Substitutions in a minibinder directed at LCL3 from Enterospora canceri

The target is LCL3 from Enterospora canceri, represented by a sequence that may be a single domain of the protein. The binder is a minibinder of 63 residues.

Target sequence: MFMSSIGLVTKVIDGDTIRVKFYKDQTNLKGLTDEIKIRFAGMDTPELNETNGKEPERWAYDAKNFVEKIIGNTNVKVEFLGIDRFNRDIGIIHLINGTDLNQLLIEGGYAKIYKGNNQQYGRKLAEYQEAENRARMKRLRLWQ

Starting binder sequence: EIYTFIFPDEDGDPDSQLLVYADEDGNIIKIIDAKGEELSEEEFEKFKKEKQQQIKDFLKRIQ

In silico complex, binder last:
């Protein structure tokens, strides 16, 4: 059973990480918390490499821009799956219409399923695997 | 100040959600089911025992 909360996306850092302020009152969507970073569960997007001086990986800015266009400065529902070994809040990003953004990124070939230890997928592993298979068969982005 | 959180009911049905109220220290004070009714005392105490620490930990991260 995973807690969720509706919040306002205040920054898209890259294709799999955002900053969110959550509404204290979930019924009326009032009262914003401080920001926290949310790492998208179960997937990896290419690295921008902005902090280590390396070149951006192919598709890194495309993934970021895809996320920005869909959820930048909008409300989303974050389903919290826990804290990873790096103390990051791991979540599934649900659009208000119910669409799973993590799955959209995988479906579009912007992200691959993450295979790390103790990575949580919630109930979505099978759905993410199917989305990844479709992206691979269509040779989208990362699967070209 | 009162904070609210959304939890799925049993088995994570996305259309059947609990609205959980907590004070600013993360103490759960009320839980409303999808029908708008409060949980029974037994259900409330079970939920509080299982989820109280998760909410307290989250509130520390957002304050």
């Amino acid at each position: 059973m995973f807690m969720s909360s509706i919040g306002l996306v205040t920054k898209v850092i890259d294709g799999d990480t955002i900053r969110v302020k959550f509404y204290k009152d979930q019924t009326n969507l009032k009262g914003l918390t401080d920001e926290i970073k949310i790492r998208f569960a179960g997937m990896d997007t290419p690295e921008l490499n902005e902090t280590n001086g390396k070149e951006p990986e192919r598709w890194a800015y495309d993934a970021k821009n895809f996320v920005e266009k869909i959820i930048g400065n909008t409300n989303v529902k974050v389903e919290f799956l826990g804290i990873d070994r790096f103390n990051r809040d791991i979540g599934i990003i649900h659009l208000i219409n119910g669409t799973d953004l993590n799955q959209l990124l995988i479906e579009g070939g912007y992200a691959k399923i993450y295979k790390g230890n103790n990575q949580q997928y919630g109930r979505k592993l099978a759905e993410y695997q199917e989305a990844e298979n479709r992206a691979r068969m269509k040779r989208l982005r990362l699967w070209q | 100040e009162i904070y609210t959180f959304i939890f799925p009911d049993e088995d994570g049905d996305p259309d059947s959600q609990l609205l959980v109220y907590a004070d600013e220290d993360g103490n759960i004070i009320k839980i409303i089911d999808a029908k708008g009714e409060e949980l029974s005392e037994e259900e409330f105490e079970k939920f509080k025992k299982e989820k109280q620490q998760q909410i307290k930990d989250f509130l520390k991260r957002i304050q």

The site comprises the target's N-terminal residues, the loop from Tyr23 to Thr27, and a neighbouring surface that includes Phe22, Ile36, Phe80, Ile83 and Asp89. The binder meets it mainly with its first strand and its helix. All structures and effects on binding described here are computed from a model of the interface, and none is measured. Each trial makes one substitution in the incumbent, the best design up to that point, and is judged against it.

Trial 1. If we introduce Asp57→Glu in the binder's helix, the prediction is steady binding. Neither side chain makes a lasting contact with the target. The substitution keeps the negative charge and adds only a methylene group, so the interface probably has little to respond to. The starting design remains the incumbent.

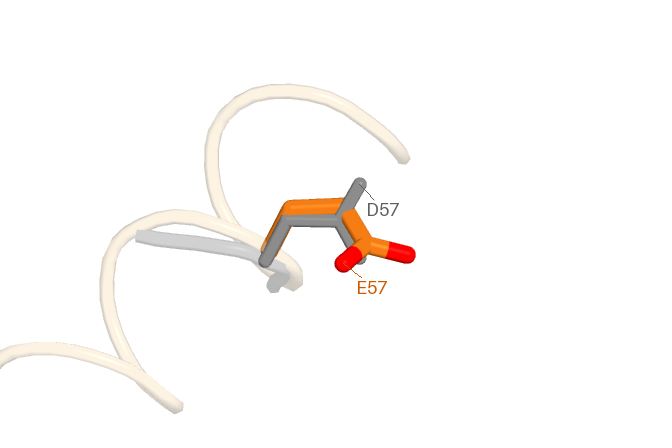
Close-up of Asp57→Glu, with the old side chain in gray and the new one in orange; target residues, blue in these close-ups, are too distant to appear here. Throughout, dashed lines are the polar contacts of just the one model drawn; some don't hold up in repeat predictions, and the text doesn't count them.

Trial 2. Phe58→Tyr leaves the predicted hold on the target much looser. In the incumbent, this helix residue sits among the target's Met3, Phe22, Ile36 and Phe80. With tyrosine, the binder cannot be placed reliably, so no new contacts can be described. A likely explanation is that this nonpolar cluster offers the added hydroxyl neither room nor a hydrogen-bonding partner. Phe58 stays.

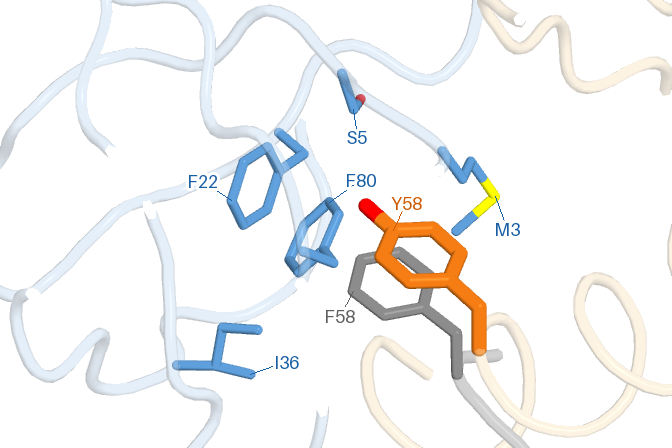
Close-up of Phe58→Tyr with target residues Met3, Ser5, Phe22, Ile36 and Phe80.

Trial 3. With Phe7→His in the first strand, the binder is expected to bind far less tightly. Phenylalanine lies against the target's Met1 and Met3, whereas histidine keeps only Met3. The binder's Phe58 also loses touch with that same Met3. The smaller, more polar imidazole ring is probably a poor partner for the greasy methionine side chains. The substitution is discarded.

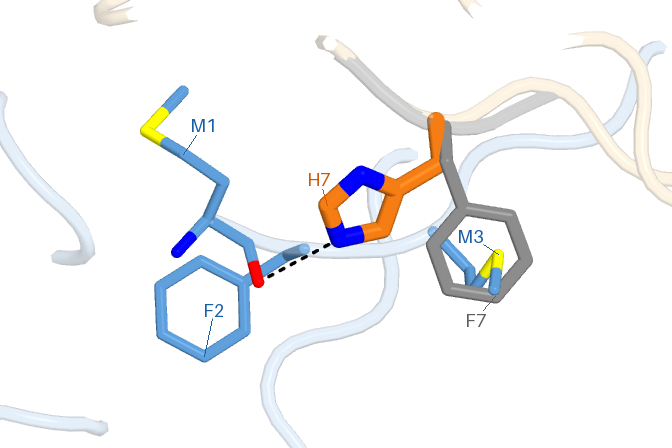
Close-up of Phe7→His with target residues Met1, Phe2 and Met3.

Trial 4. Under Ile2→Val, the modelled interface becomes neither stronger nor weaker. Both residues, in the loop at the binder's N terminus, only graze the target's Lys24. The methylene group that is removed apparently contributes little, and the incumbent is unchanged.

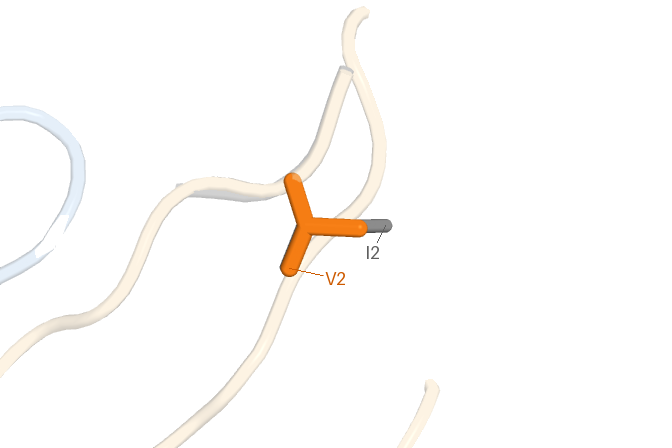
Close-up of Ile2→Val, with no target residue near enough to be drawn.

Trial 5. There is reason to expect that Ile6→Met makes binding stronger. Isoleucine, in the binder's first strand, forms a backbone hydrogen bond with the target's Ser4 and touches the target's own Ile6. Methionine preserves both and also lies against the target's Ser4, Ser5 and Lys77. Its longer, flexible side chain seems to cover surface that isoleucine cannot reach. This design becomes the incumbent.

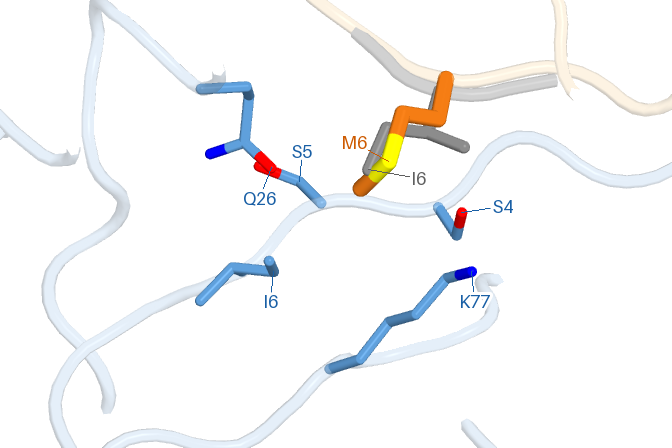
Close-up of Ile6→Met with target residues Ser4, Ser5, Ile6, Gln26 and Lys77.

Trial 6. If we introduce Phe7→Ile, predicted binding holds about steady. Isoleucine retains contact with both Met1 and Met3 of the target, which suggests that hydrophobic character matters more here than an aromatic ring. Elsewhere, the binder's Gln17 gains hydrogen bonds to target Ser4 and Lys77, and its Gln54 reaches target Met1. In exchange, the binder's Phe58 leaves target Phe22, and its Ile62 loses target Thr33 and the backbone bond to target Asp34. These shifts may cancel out. Phe7 is retained.

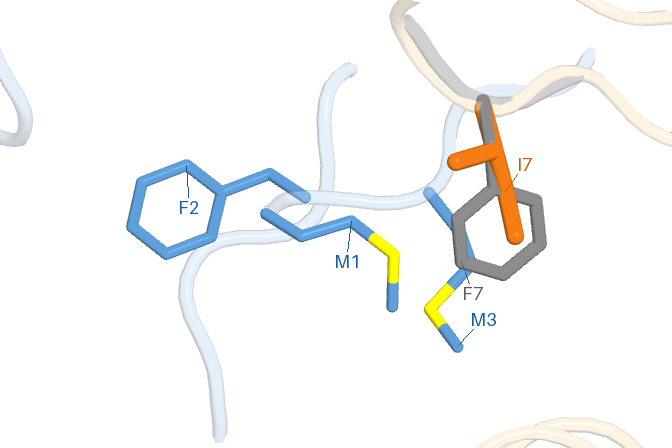
Close-up of Phe7→Ile with target residues Met1, Phe2 and Met3.

Trial 7. Ile62→Tyr, near the end of the helix, leaves the binder's computed hold much looser. Isoleucine rests against the target's Thr33 and Ile36 and forms a backbone hydrogen bond with its Asp34. Tyrosine keeps only Ile36, perhaps because the long, rigid ring cannot settle into the same space. The missing contacts are unlikely to be the whole explanation, since they also disappear in trial 6 with no net penalty. Ile62 stays.

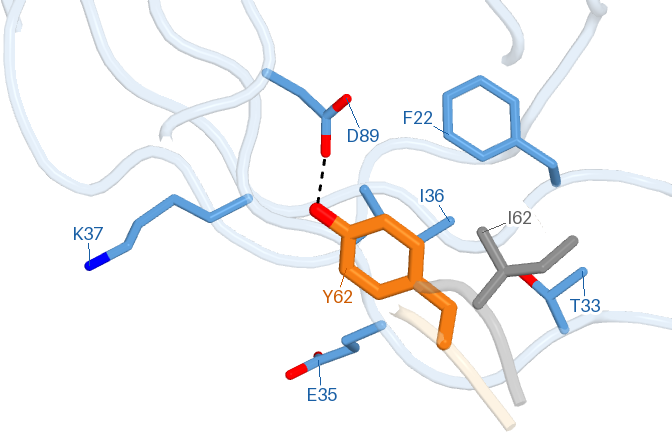
Close-up of Ile62→Tyr with target residues Phe22, Thr33, Glu35, Ile36, Lys37 and Asp89.

Trial 8. With Phe5→Tyr in the first strand, the binder is expected to bind less tightly. Either ring contacts the target's Met3, and the only loss is the packing of the binder's Glu1 against target Lys24. The contacts thus say little about the cause, although the hydroxyl may be unwelcome in a nonpolar setting. The substitution is not kept.

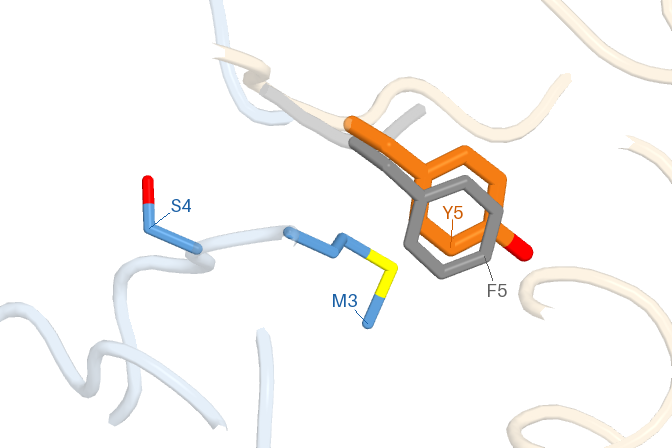
Close-up of Phe5→Tyr with target residues Met3 and Ser4.

Trial 9. Under Met6→Val, the predicted interface becomes much weaker. The backbone hydrogen bond to the target's Ser4 survives, but the packing against its Ser4, Ser5, Ile6 and Lys77 is gone. Valine suits a strand well, yet it appears too short to reach this surface, and backbone pairing alone does not seem to compensate. Met6 remains in the incumbent.

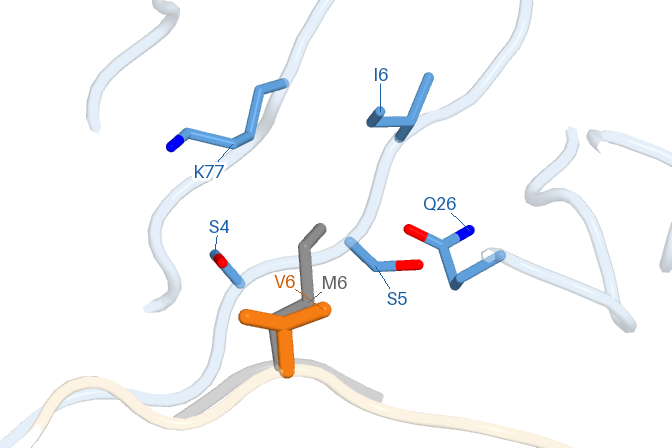
Close-up of Met6→Val with target residues Ser4, Ser5, Ile6, Gln26 and Lys77.

Trial 10. There is reason to expect that Ile55→Val makes binding neither stronger nor weaker. This helix residue only brushes the target's Met3 as isoleucine and has no persistent target contact as valine. Such a marginal contact appears dispensable when the replacement is still nonpolar. The incumbent keeps Ile55.

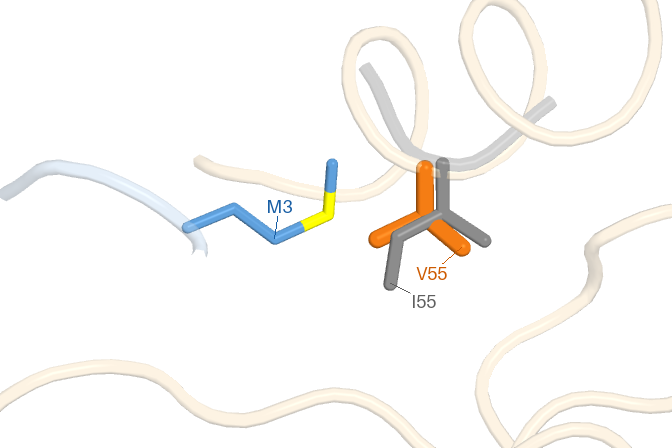
Close-up of Ile55→Val with target residue Met3.

Trial 11. If we introduce Met6→Trp, the model predicts tighter binding. Tryptophan keeps the backbone bond to the target's Ser4 and the packing against its Ser4 and Lys77. It gives up the target's Ser5 and Ile6, but now lies against target Gln26 and hydrogen-bonds to it. The indole offers both a broad face and an NH donor, a combination that plausibly suits this partly polar patch. Trp6 is carried forward in the new incumbent.

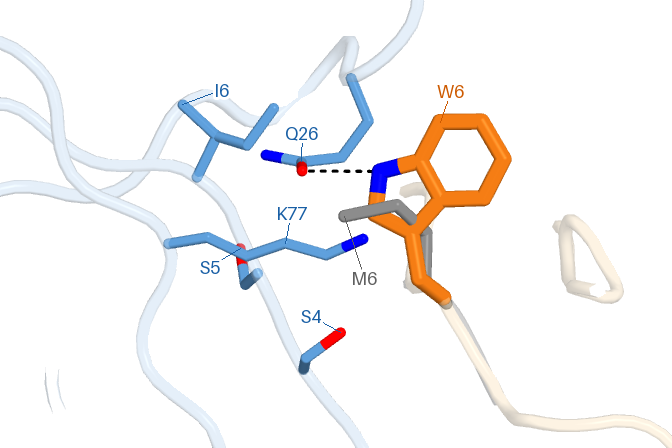
Close-up of Met6→Trp with target residues Ser4, Ser5, Ile6, Gln26 and Lys77.

Trial 12. Arg61→Met leaves the modelled hold on the target far looser. From the helix, arginine lies along the target's Ile83 and Asp89 and forms a salt bridge with the latter. Methionine still touches Asp89 but has no charge to offer it, and it misses Ile83. The backbone bond from the binder's Ile62 to target Asp34 also disappears. Replacing a cationic partner with a nonpolar group beside a carboxylate is probably a major part of the cost. Arg61 stays.

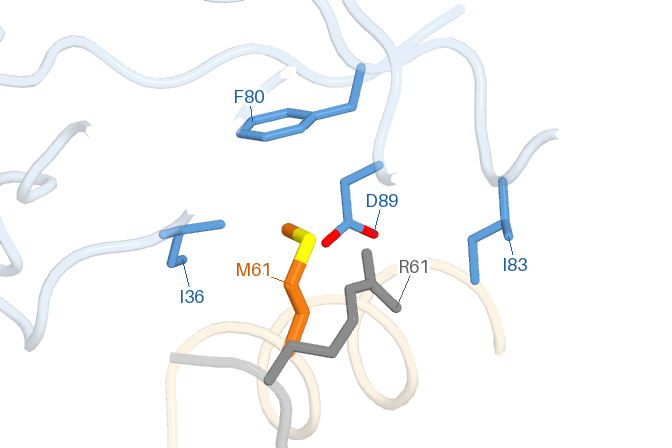
Close-up of Arg61→Met with target residues Ile36, Phe80, Ile83 and Asp89.

Trial 13. With Phe5→Ser, the binder is expected to bind much less tightly. The ring that rests against the target's Met3 is removed, and the model finds no dependable arrangement of the complex. Together with the milder penalty for tyrosine, this suggests that the position needs bulk and prefers it entirely nonpolar. The substitution is discarded.

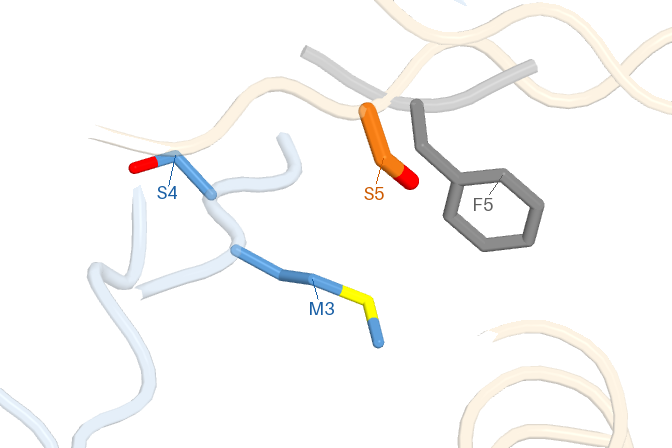
Close-up of Phe5→Ser with target residues Met3 and Ser4.

Trial 14. Under Tyr3→Trp in the first strand, the computed interface stays about as strong. Tryptophan keeps the contact with the target's Lys24 and extends to its Thr33. The binder's Glu10 also meets target Met1, and its Gln54 hydrogen-bonds to the backbone of target Met1 and Met3. However, the binder's Trp6 no longer packs against target Ser4, and its Ile62 loses the backbone bond to target Asp34. The larger ring seems to redistribute contacts without net benefit, and Tyr3 is retained.

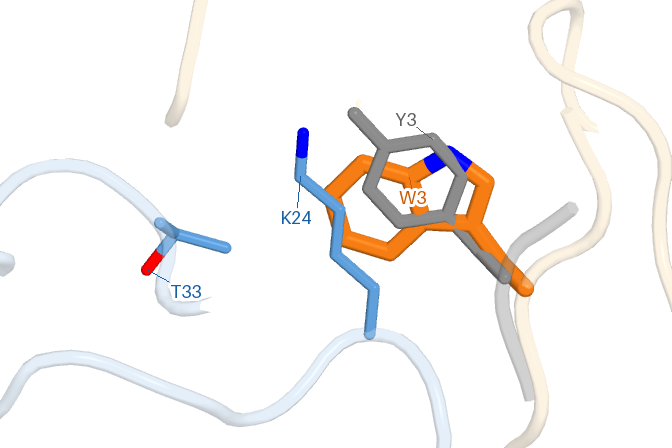
Close-up of Tyr3→Trp with target residues Lys24 and Thr33.

Trial 15. There is reason to expect that Lys51→Trp leaves binding essentially unchanged. In the incumbent, this helix lysine makes only glancing contact with the target's Met1, while tryptophan rests against it. Added packing on a terminal residue, which may be mobile, is perhaps worth little. The incumbent stands.

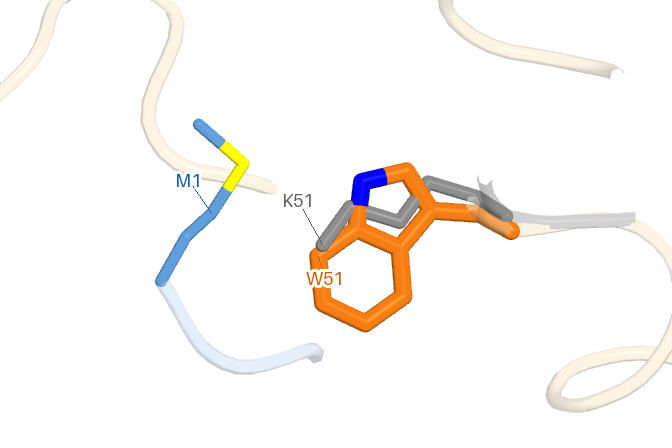
Close-up of Lys51→Trp with target residue Met1.

Trial 16. If we introduce Pro8→Ser, the prediction is tighter binding. Proline, in the first strand, touches the target's Met1, whereas serine forms a backbone hydrogen bond with the target's Phe2. Proline lacks an amide hydrogen, so its replacement probably lets the strand pairing extend, and the benefit may owe little to the serine side chain. The binder's Phe7 gains contact with target Met1 and Phe2, and its Glu10 gains a hydrogen bond, through the backbone, with target Arg123. The binder's Trp6 loses its packing against target Ser4 and Lys77. Ser8 joins Trp6 in the new incumbent.

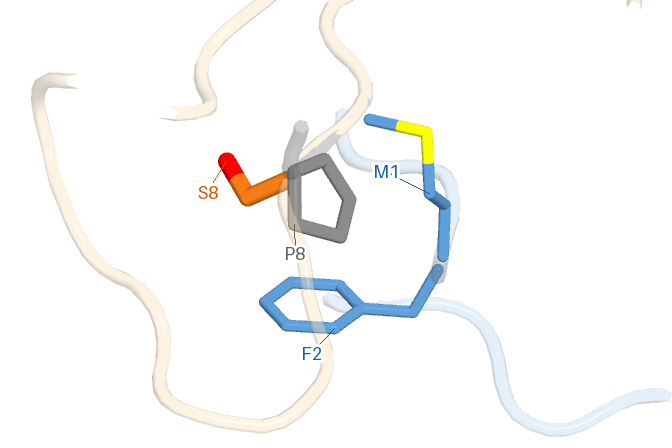
Close-up of Pro8→Ser with target residues Met1 and Phe2.

Trial 17. Ile55→Glu leaves the predicted hold much looser. The binder adopts a different pose, in which glutamate lies against the target's Phe80, in place of isoleucine's light touch on target Met3. Since valine is tolerated, losing that touch is unlikely to be the cause. More plausibly, a charge is hard to accommodate beside the hydrophobic centre of the interface. Ile55 stays.

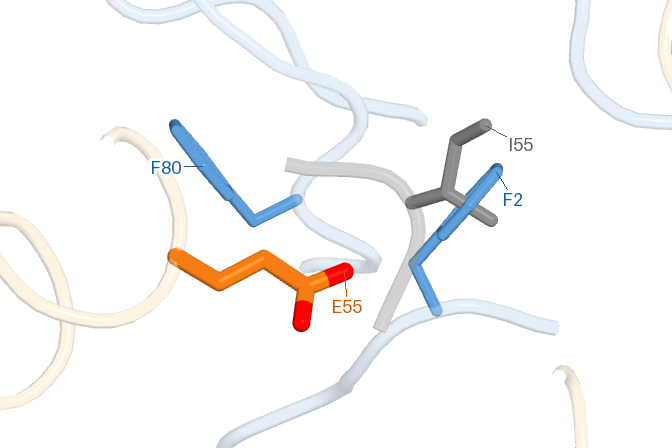
Close-up of Ile55→Glu with target residues Phe2 and Phe80, the old binder being superimposed on the new pose.

Trial 18. With Phe7→Tyr, the binder is expected to bind about as tightly. Both rings contact the target's Met1, Phe2 and Met3, although the binder's Phe58 slips away from target Ile36. Unlike positions 5 and 58, this position accepts a hydroxyl, possibly because the tip of the ring can face solvent while its hydrophobic body stays in place. Phe7 is retained.

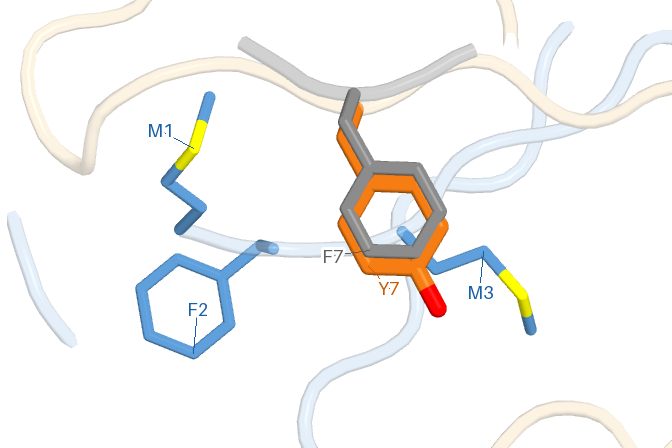
Close-up of Phe7→Tyr with target residues Met1, Phe2 and Met3.

Trial 19. Under Glu10→Arg, in the loop after the first strand, the modelled interface becomes neither stronger nor weaker. The backbone-mediated bond with the target's Arg123 gives way to packing against its Phe2. The binder's Phe7 loses target Met1, and its Arg61 no longer packs against target Asp89. That a charge reversal has so little net effect suggests a permissive position. The incumbent keeps Glu10.

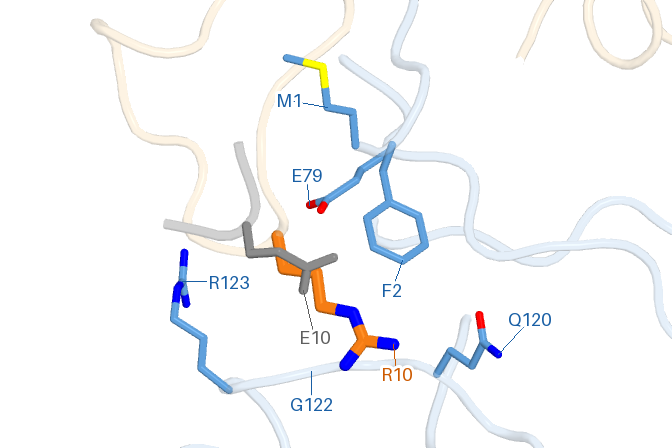
Close-up of Glu10→Arg with target residues Met1, Phe2, Glu79, Gln120, Gly122 and Arg123.

The best design overall is that of trial 16, which differs from the start by Ile6→Trp, reached by way of methionine, and Pro8→Ser. It is predicted to bind far more tightly than the starting design, and its interface is modelled with confidence.

Final binder sequence: EIYTFWFSDEDGDPDSQLLVYADEDGNIIKIIDAKGEELSEEEFEKFKKEKQQQIKDFLKRIQ

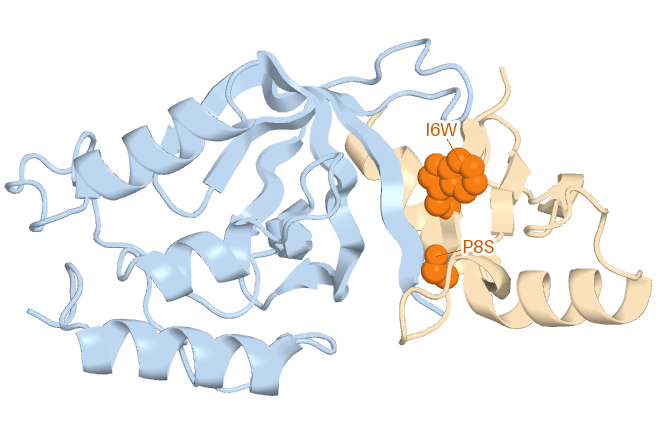
The whole final complex, with the target in pale blue, the binder in pale orange and the side chains that differ from the start as orange spheres.

Against this target, the predictions favor a binder strand whose backbone pairs with the target's Lys24, Ser4 and Phe2, through binder positions 4, 6 and 8. Position 8 does better with serine than with proline. Position 6 rewards a large, far-reaching side chain, best of those tried being tryptophan, which in the final model hydrogen-bonds to target Gln26 and lies against target Gln26 and Thr27. Around the target's Met3, position 5 prefers phenylalanine, while position 7 accepts phenylalanine, isoleucine or tyrosine.

On the helix, the predictions favor Phe58 in the cluster formed by target Met3, Phe22, Ile36 and Phe80, Arg61 paired with target Asp89, and Ile62 against target Thr33 and Ile36. Position 55 does equally well with isoleucine or valine, and the substitutions tried at binder positions 2, 3, 10, 51 and 57 make little computed difference. The changes predicted to weaken binding, and so to be avoided, are a hydroxyl-bearing residue at 5 or 58, a short side chain at 6, histidine at 7, a negative charge at 55, a neutral replacement such as methionine at 61, and a bulky ring at 62.